The target is an HTH araC/xylS-type domain-containing protein from Flavivirga aquatica.

Target sequence: MSPQNLNINSQNECNKSASEMLSDFILSEAKRLLLYSDKNIFEIAYSLFFKDNSHFTKYFKRLTGYTPSNYKKQ

Starting nanobody, numbered sequentially like the target: QVQLVQSGGGLVQAGGSLRLSCAASVRISSFFEMGWYRQAPGKQRELVADITSGGSTEYADSGKGRFTISRDNAKNTVYLQMNRLKPEDTAVYYCHAWSLLRRSEDAWGQGTQVTVSS

In silico complex, binder last:
Amino acid sequence: MSPQNLNINSQNECNKSASEMLSDFILSEAKRLLLYSDKNIFEIAYSLFFKDNSHFTKYFKRLTGYTPSNYKKQ
Amino acid sequence: QVQLVQSGGGLVQAGGSLRLSCAASVRISSFFEMGWYRQAPGKQRELVADITSGGSTEYADSGKGRFTISRDNAKNTVYLQMNRLKPEDTAVYYCHAWSLLRRSEDAWGQGTQVTVSS
Repeated sequence: MSPQNLNINSQNECNKSASEMLSDFILSEAKRLLLYSDKNIFEIAYSLFFKDNSHFTKYFKRLTGYTPSNYKKQ
Repeated sequence: QVQLVQSGGGLVQAGGSLRLSCAASVRISSFFEMGWYRQAPGKQRELVADITSGGSTEYADSGKGRFTISRDNAKNTVYLQMNRLKPEDTAVYYCHAWSLLRRSEDAWGQGTQVTVSS
């Protein structure tokens, strides 16, 4: 499932842009996959349509303070 | 295609200041992150500073306390204010941005020379 194909919520009172909503969905899905799936970091980055593991790691660390590997250990 | 057009730069004496600008062809709120890298002759390109769409900033140690990254959504522009410049800051500076859309594809500015004379 492509993040670019996610159906953005149509609630007109929302102050979030489509880009922010996409980021929120990606972050939530990344946390779920890291904690509750058998996927490794490369598989997760790929399934979330990151260019590579480096972009996924930077994205995740900027938003959570943890690398994907450290987050998965929790 | 995203275009990043840089301005600023040039020759300045040590202790001086410069402000680099980077104007985007799309709204900068669409990027997850924008920032600045630099490359001195014979060295690898290194991060200088970056800023997220939410306003969170990070700085490399080499410029911490002297450099400030900021953005102006209305002008679609990101700035790097560089104060107390040193000869070791001499490099080509590149604006960089990437978004979650388009599979996190990176965009790079054309580069601008900063030369700090002693």

All structures and effects described here come from computation, and none has been measured at the bench.

The first trial is D106A, in the binder's CDR3, where the aspartate forms a salt bridge with target K51 and a hydrogen bond to target H55. The modelled interface deteriorates severely, and the variant cannot be placed reliably. Alanine has neither the charge nor the reach of aspartate, and either loss could be responsible. The starting design remains the running best.

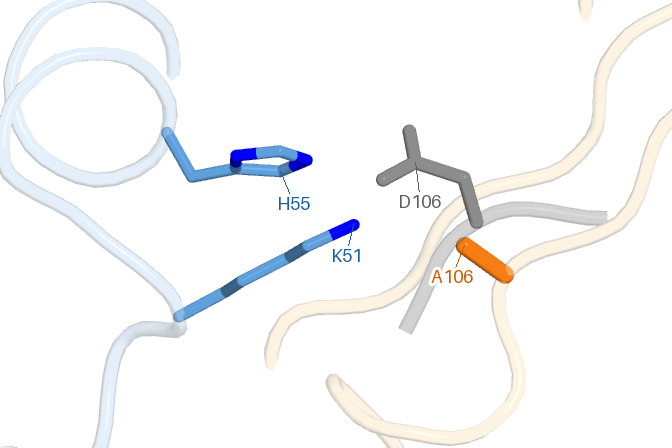
D106A beside target K51 and H55, overlaid on the earlier pose, with the old side chain gray, the new one orange and target residues blue. In every panel, a dashed line is a polar contact in that particular model; a bond that most other predictions lack is treated as absent in the text.

Trial 2 is S53F/W98F/D106E. Binder S53, in CDR2, has no consistent partner, W98 in CDR3 lies against target F50, H55 and Y59, and D106 engages K51 and H55 as before. Predicted affinity is higher, and this becomes the running best. F53 now covers target S19, E20 and S23, F98 keeps H55 and Y59, and E106 rests on H55 without the K51 salt bridge. Elsewhere, binder R103 meets target F49 and binder S104 gains hydrogen bonds to H55 and the K51 backbone, while binder D50 loses its salt bridge to target K58. The added surface at 53 may help, but the three swaps share the credit.

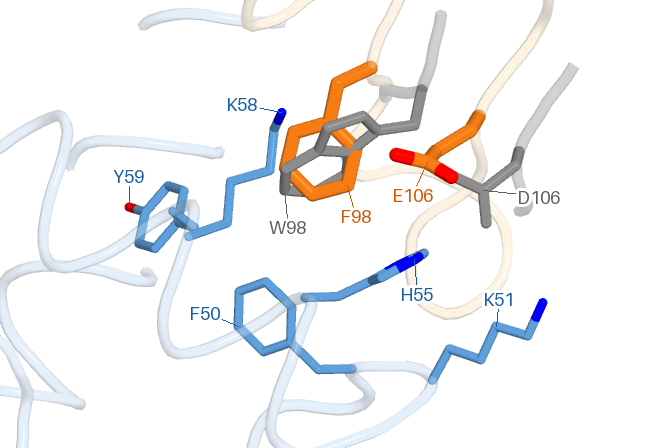
W98F and D106E with target F50, K51, H55, K58 and Y59.

Next comes F32H/F53P/T57S. The binder's F32, in CDR1, sits against target Y59, R62 and L63, F53 covers S19, E20 and S23, and T57 in CDR2 only grazes R62. The variant ranks far lower, with no dependable binding mode. Two phenyl rings go at once, one for a more polar ring and one for a proline that constrains the backbone, so lost nonpolar contact is a plausible cause.

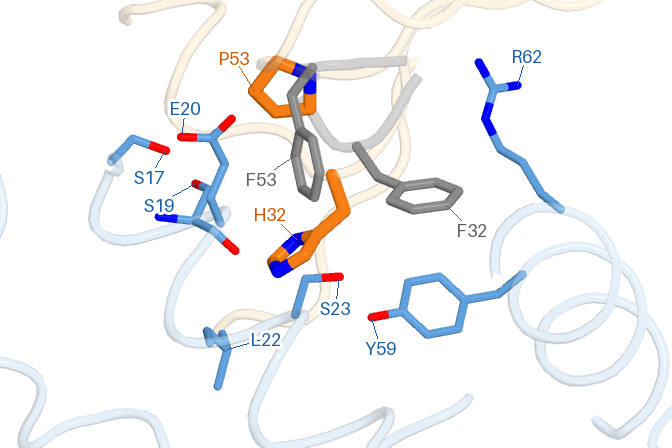
F32H and F53P near target S19, E20, S23, Y59 and R62.

Trial 4, F98N/L100H/R103W, reworks CDR3. F98 touches target H55 and Y59, L100 nestles among S23, I26, F50 and Y59, and R103 lies on F49 while pairing its backbone with that of K51. Predicted affinity is essentially unchanged, so the running best stays. The pose shifts: N98 hardly reaches the target, W103 keeps F49, and H100 contacts F50, H55, K58 and Y59, with hydrogen bonds to H55 and the K51 backbone. Binder L101 picks up target I26 and F50, and binder R102 bonds to the target's Y46 backbone. Binder Y37 loses its bond to K58, however, and S104 loses F50 and K51. Gains and losses appear to cancel.

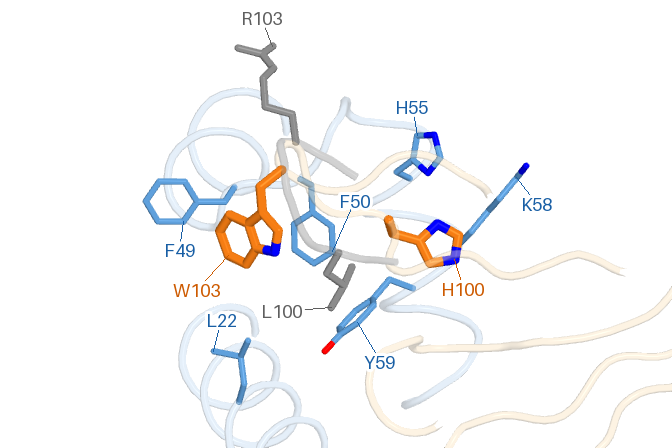
L100H and R103W with target F49, F50, H55, K58 and Y59, the old binder overlaid on the new pose.

Trial 5 is E58T, at a binder CDR2 glutamate that lies along target R62 and forms a salt bridge with it. The swap is predicted to diminish binding sharply, and no trustworthy pose emerges. Threonine is short and neutral, so it probably cannot replace a carboxylate held out toward the arginine.

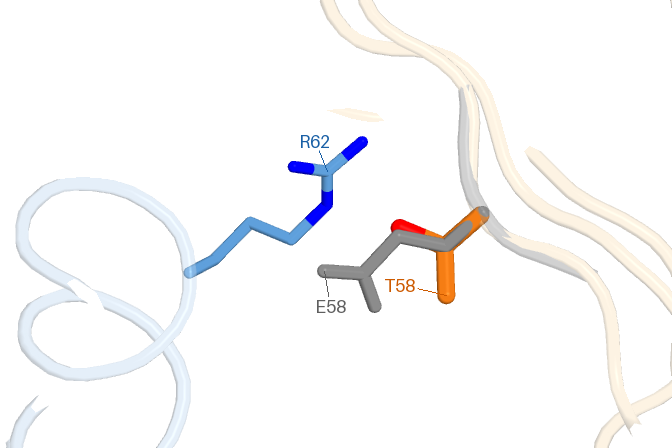
E58T and target R62, overlaid on the earlier pose.

In trial 6, S56Q replaces a CDR2 serine that hydrogen bonds to target R62 through both backbone and side chain. The design ranks much lower. Q56 keeps the backbone bond, but its side chain merely leans on R62. Binder D50 regains target K58, while in CDR3 R103 loses F49 and its backbone pairing with K51, and S104 loses its bond to H55. A longer side chain here may nudge the whole nanobody enough to loosen the other end of the interface.

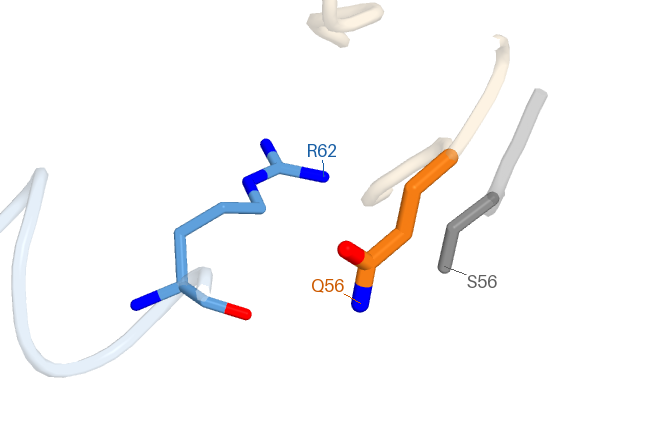
S56Q next to target R62.

Trial 7 tests S104R. This CDR3 serine tucks against target F50 and H55 and hydrogen bonds to H55 and the K51 backbone. The modelled interface deteriorates drastically, leaving the binder's position uncertain. The site seems suited to a small hydroxyl, whereas arginine brings bulk and a positive charge close to target K51.

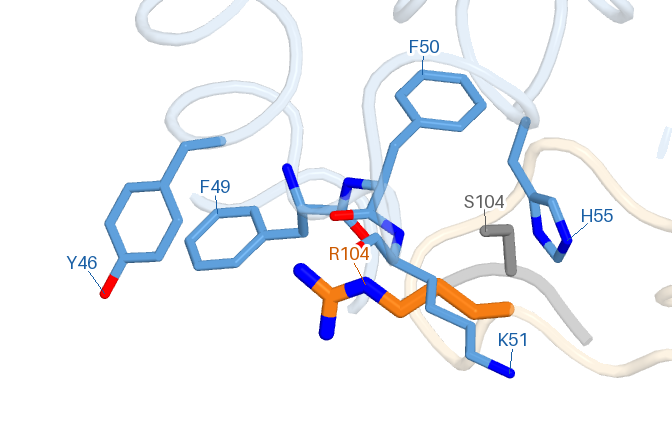
S104R among target F49, F50, K51 and H55, overlaid on the earlier pose.

Trial 8 combines S29N/E33I/F53K. In CDR1, S29 brushes target S17 and S19, and E33 forms salt bridges with target K58 and R62, while F53 covers S19, E20 and S23. Predicted affinity is far lower, and the model settles on no clear complex. Removing an acid from beside two basic residues is a likely cost, though the loss of the ring at 53 could matter as well.

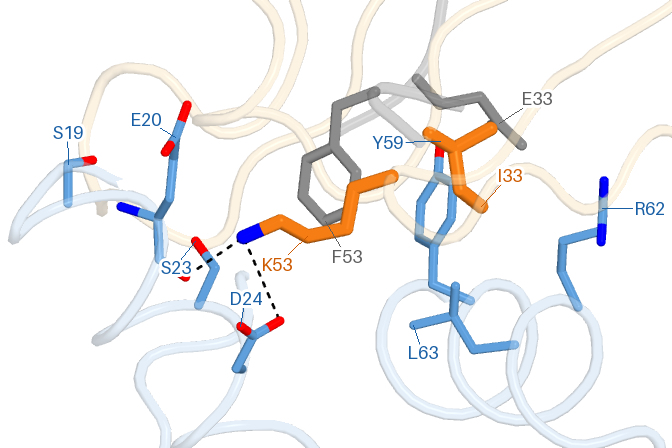
F53K and E33I near target S19, E20, S23, Y59 and R62.

With S56K/L100Q/L101G, trial 9 changes the serine bonded to target R62, the leucine set among S23, I26, F50 and Y59, and a second CDR3 leucine that just reaches L22. It ranks far lower and yields no credible pose. Lysine would put a positive charge beside R62, and the other swaps strip nonpolar surface from CDR3. Their effects cannot be separated.

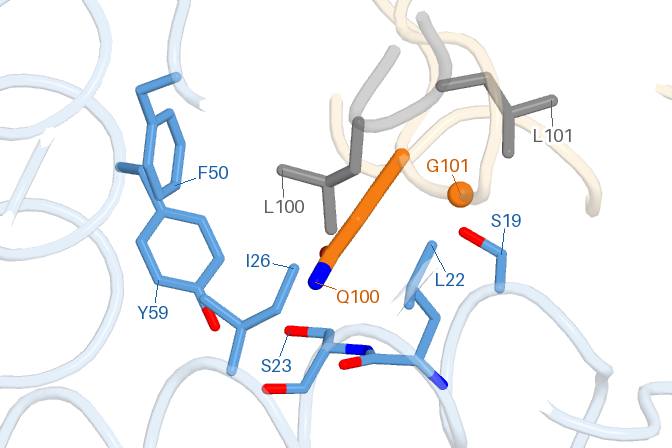
L100Q and L101G with target L22, S23, I26, F50 and Y59, overlaid on the earlier pose.

Trial 10 is D50N, at the binder's CDR2 aspartate that forms a salt bridge with target R62. This is predicted to diminish binding greatly, and the placement becomes unreliable. Asparagine has nearly the same size and shape, which points to the negative charge as the property that counts.

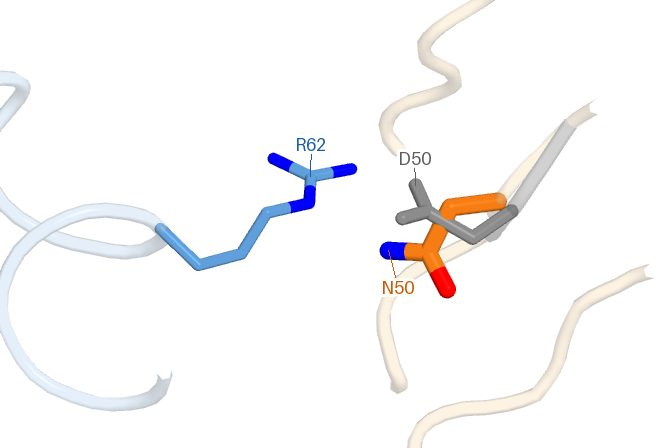
D50N and target R62, overlaid on the earlier pose.

Trial 11 is F98Y/L100Y/S104T, all in CDR3. F98 lies against target H55 and Y59, L100 against S23, I26, F50 and Y59, and S104 against F50 and H55, with its hydrogen bonds to H55 and K51. The modelled interface deteriorates badly, with no well-defined pose. Each swap adds bulk around the same patch, so crowding is a reasonable guess, although no single one can be blamed.

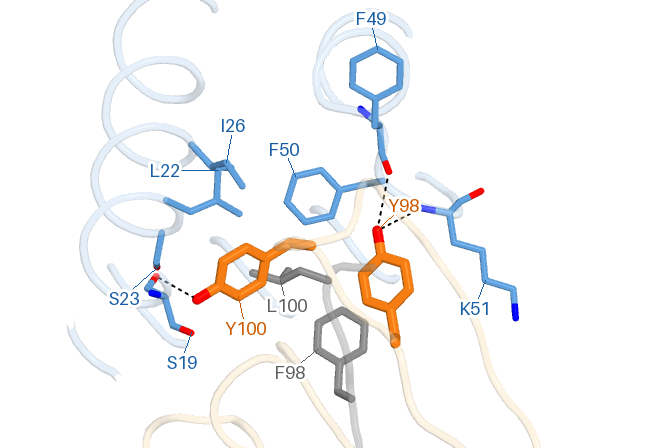
L100Y and F98Y near target L22, S23, I26, F49 and F50.

Trial 12 returns to the binder glutamate that lies along target R62 and pairs with its charge, this time as E58H. Predicted affinity is much lower. H58 makes only glancing contact with R62, and binder R103 loses target F49. A new hydrogen bond from the binder's S29 backbone to target S19 does not compensate. Taken with E58T, this suggests that the position needs its salt bridge.

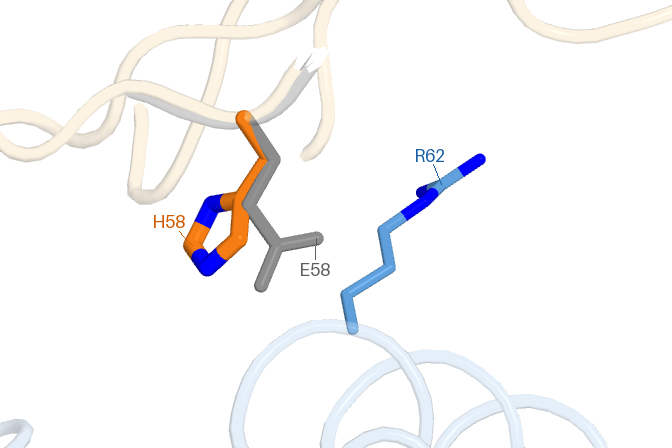
E58H and target R62, the old binder overlaid on the new pose.

Trial 13 brings F98R/L101S/E105G to CDR3. F98 contacts target H55 and Y59, while L101 and E105 only skim L22 and H55, respectively. The variant ranks far lower and finds no convincing position on the target. Arginine at 98 would sit near target K58 and might be repelled, and glycine may slacken the loop, but neither idea is tested alone.

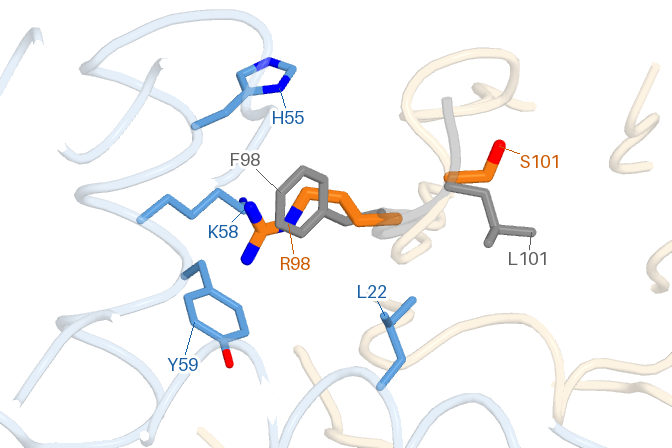
F98R and L101S with target L22, H55, K58 and Y59, overlaid on the earlier pose.

Trial 14 is E33W/E58D/L101Y. Binder E33 bridges to target K58 and R62, binder E58 to R62, and L101 is at the edge of L22. Together the swaps are predicted to diminish binding severely, and the pose is unresolved. One acid gives way to a bulky ring and another is shortened, which probably disrupts the charge network around R62. The result says little about tyrosine at 101.

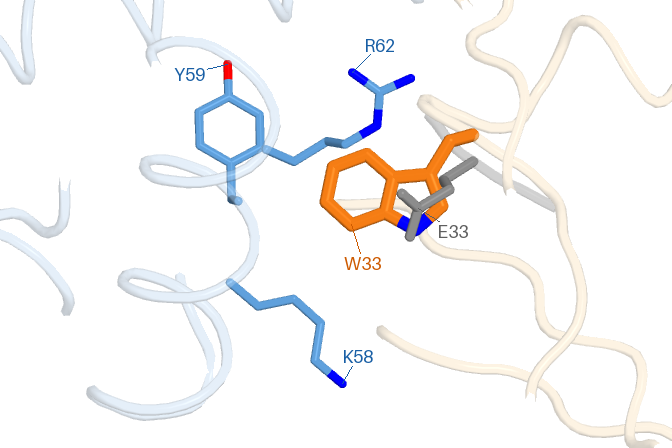
E33W beside target K58, Y59 and R62.

Trial 15 makes the single swap L101F, at the CDR3 leucine that scarcely reaches target L22. The modelled interface improves, and this design becomes the running best. F101 lies against A18, S19 and L22 on the target helix. The larger ring apparently spans a gap that leucine leaves open, adding nonpolar contact.

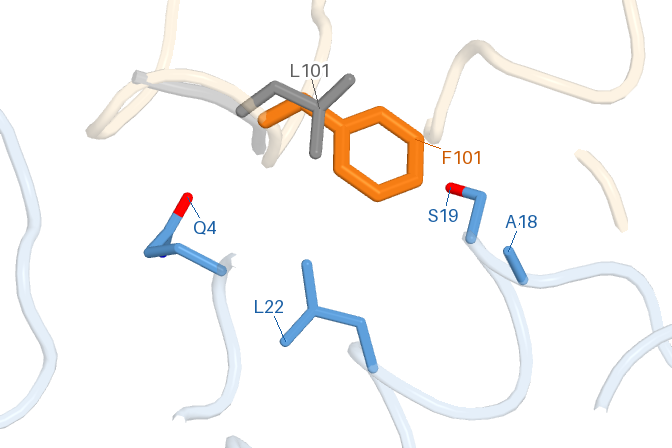
L101F with target Q4, A18, S19 and L22.

Trial 16 applies F101L/R103F/E106D to that design. F101 covers target A18, S19 and L22, R103 lies on F49 and uses its backbone to bond with Q4 and K51, and E106 rests on H55. Predicted affinity is far lower, with no reliable pose. Two swaps restore starting residues, and the reversal at 101 gives up a known gain in the ranking. R103F may add to the cost, but tryptophan was accommodated there in trial 4, so aromatic residues are not ruled out.

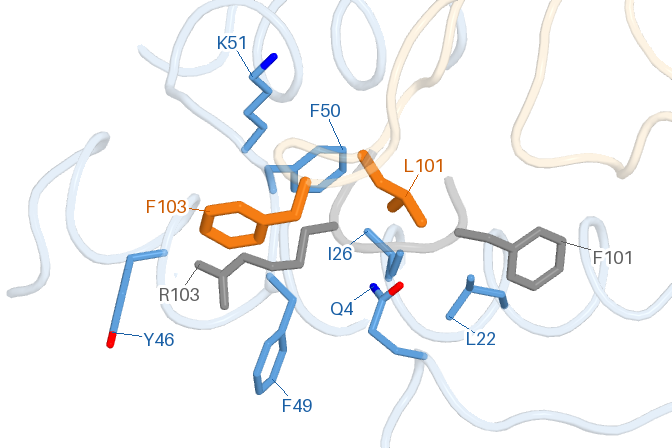
F101L and R103F near target Q4, L22, F49, F50 and K51, overlaid on the earlier pose.

Trial 17 is F101G, which removes the ring lying against target A18, S19 and L22. It ranks lower, and the running best stands. G101 has only faint contact with L22 and F49. Binder R103 loses its backbone pairing with target K51, while S104 gains one with F49. Lost surface and a more flexible loop are both likely contributors, in keeping with phenylalanine outranking leucine here.

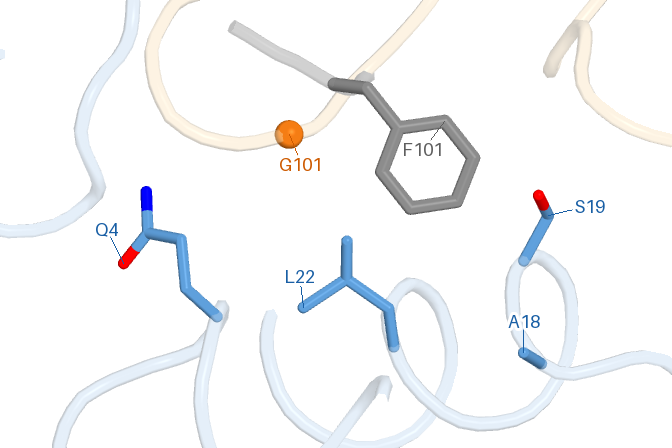
F101G with target Q4, A18, S19 and L22.

The best design overall comes from trial 15 and carries S53F/W98F/L101F/D106E. It ranks far higher than the start, though its modelled interface is only moderately certain.

Its sequence is: QVQLVQSGGGLVQAGGSLRLSCAASVRISSFFEMGWYRQAPGKQRELVADITFGGSTEYADSGKGRFTISRDNAKNTVYLQMNRLKPEDTAVYYCHAFSLFRRSEEAWGQGTQVTVSS

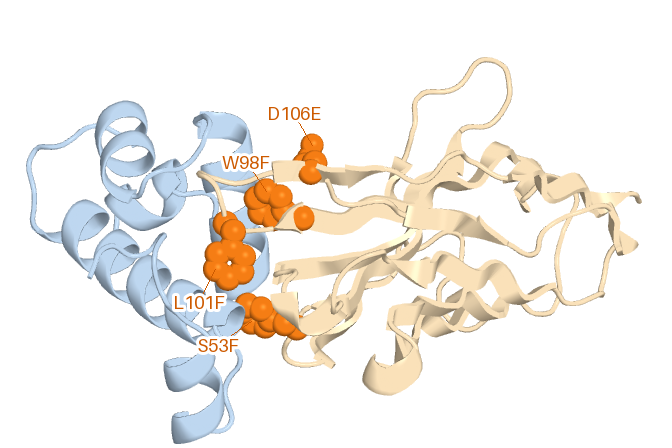
The final complex, with the target pale blue, the binder pale orange and the side chains that differ from the start as orange spheres.

The predictions favor a binder that meets the target's R62 and K58 with acids. Aspartate at binder 50 and glutamate at binder 58 have the clearest support, since single swaps that remove their charge are very costly. E33 joins the same network, though it was changed only alongside other residues. Around this cluster, binder F32 lies on target Y59, R62 and L63, Y37 bonds to K58, and the small serine at 56 is preferred to glutamine.

On the target surface running from A18 to S23 and across to F50, H55 and Y59, the predictions favor nonpolar side chains. Phenylalanine at binder 101 is the one improvement shown in isolation, while F53 and F98 arrive as part of a successful group. L100 sits between these target patches, although a shifted pose can accommodate histidine. Near target F49, K51 and H55, the favored arrangement keeps the backbone bonds of binder 103, a small serine at 104, and an acidic residue at 106 that reaches H55, with or without a salt bridge to K51. The changes to avoid are neutralizing the acids facing R62, putting long side chains at 56 or 104, and trimming away the side chains at 101 or 106.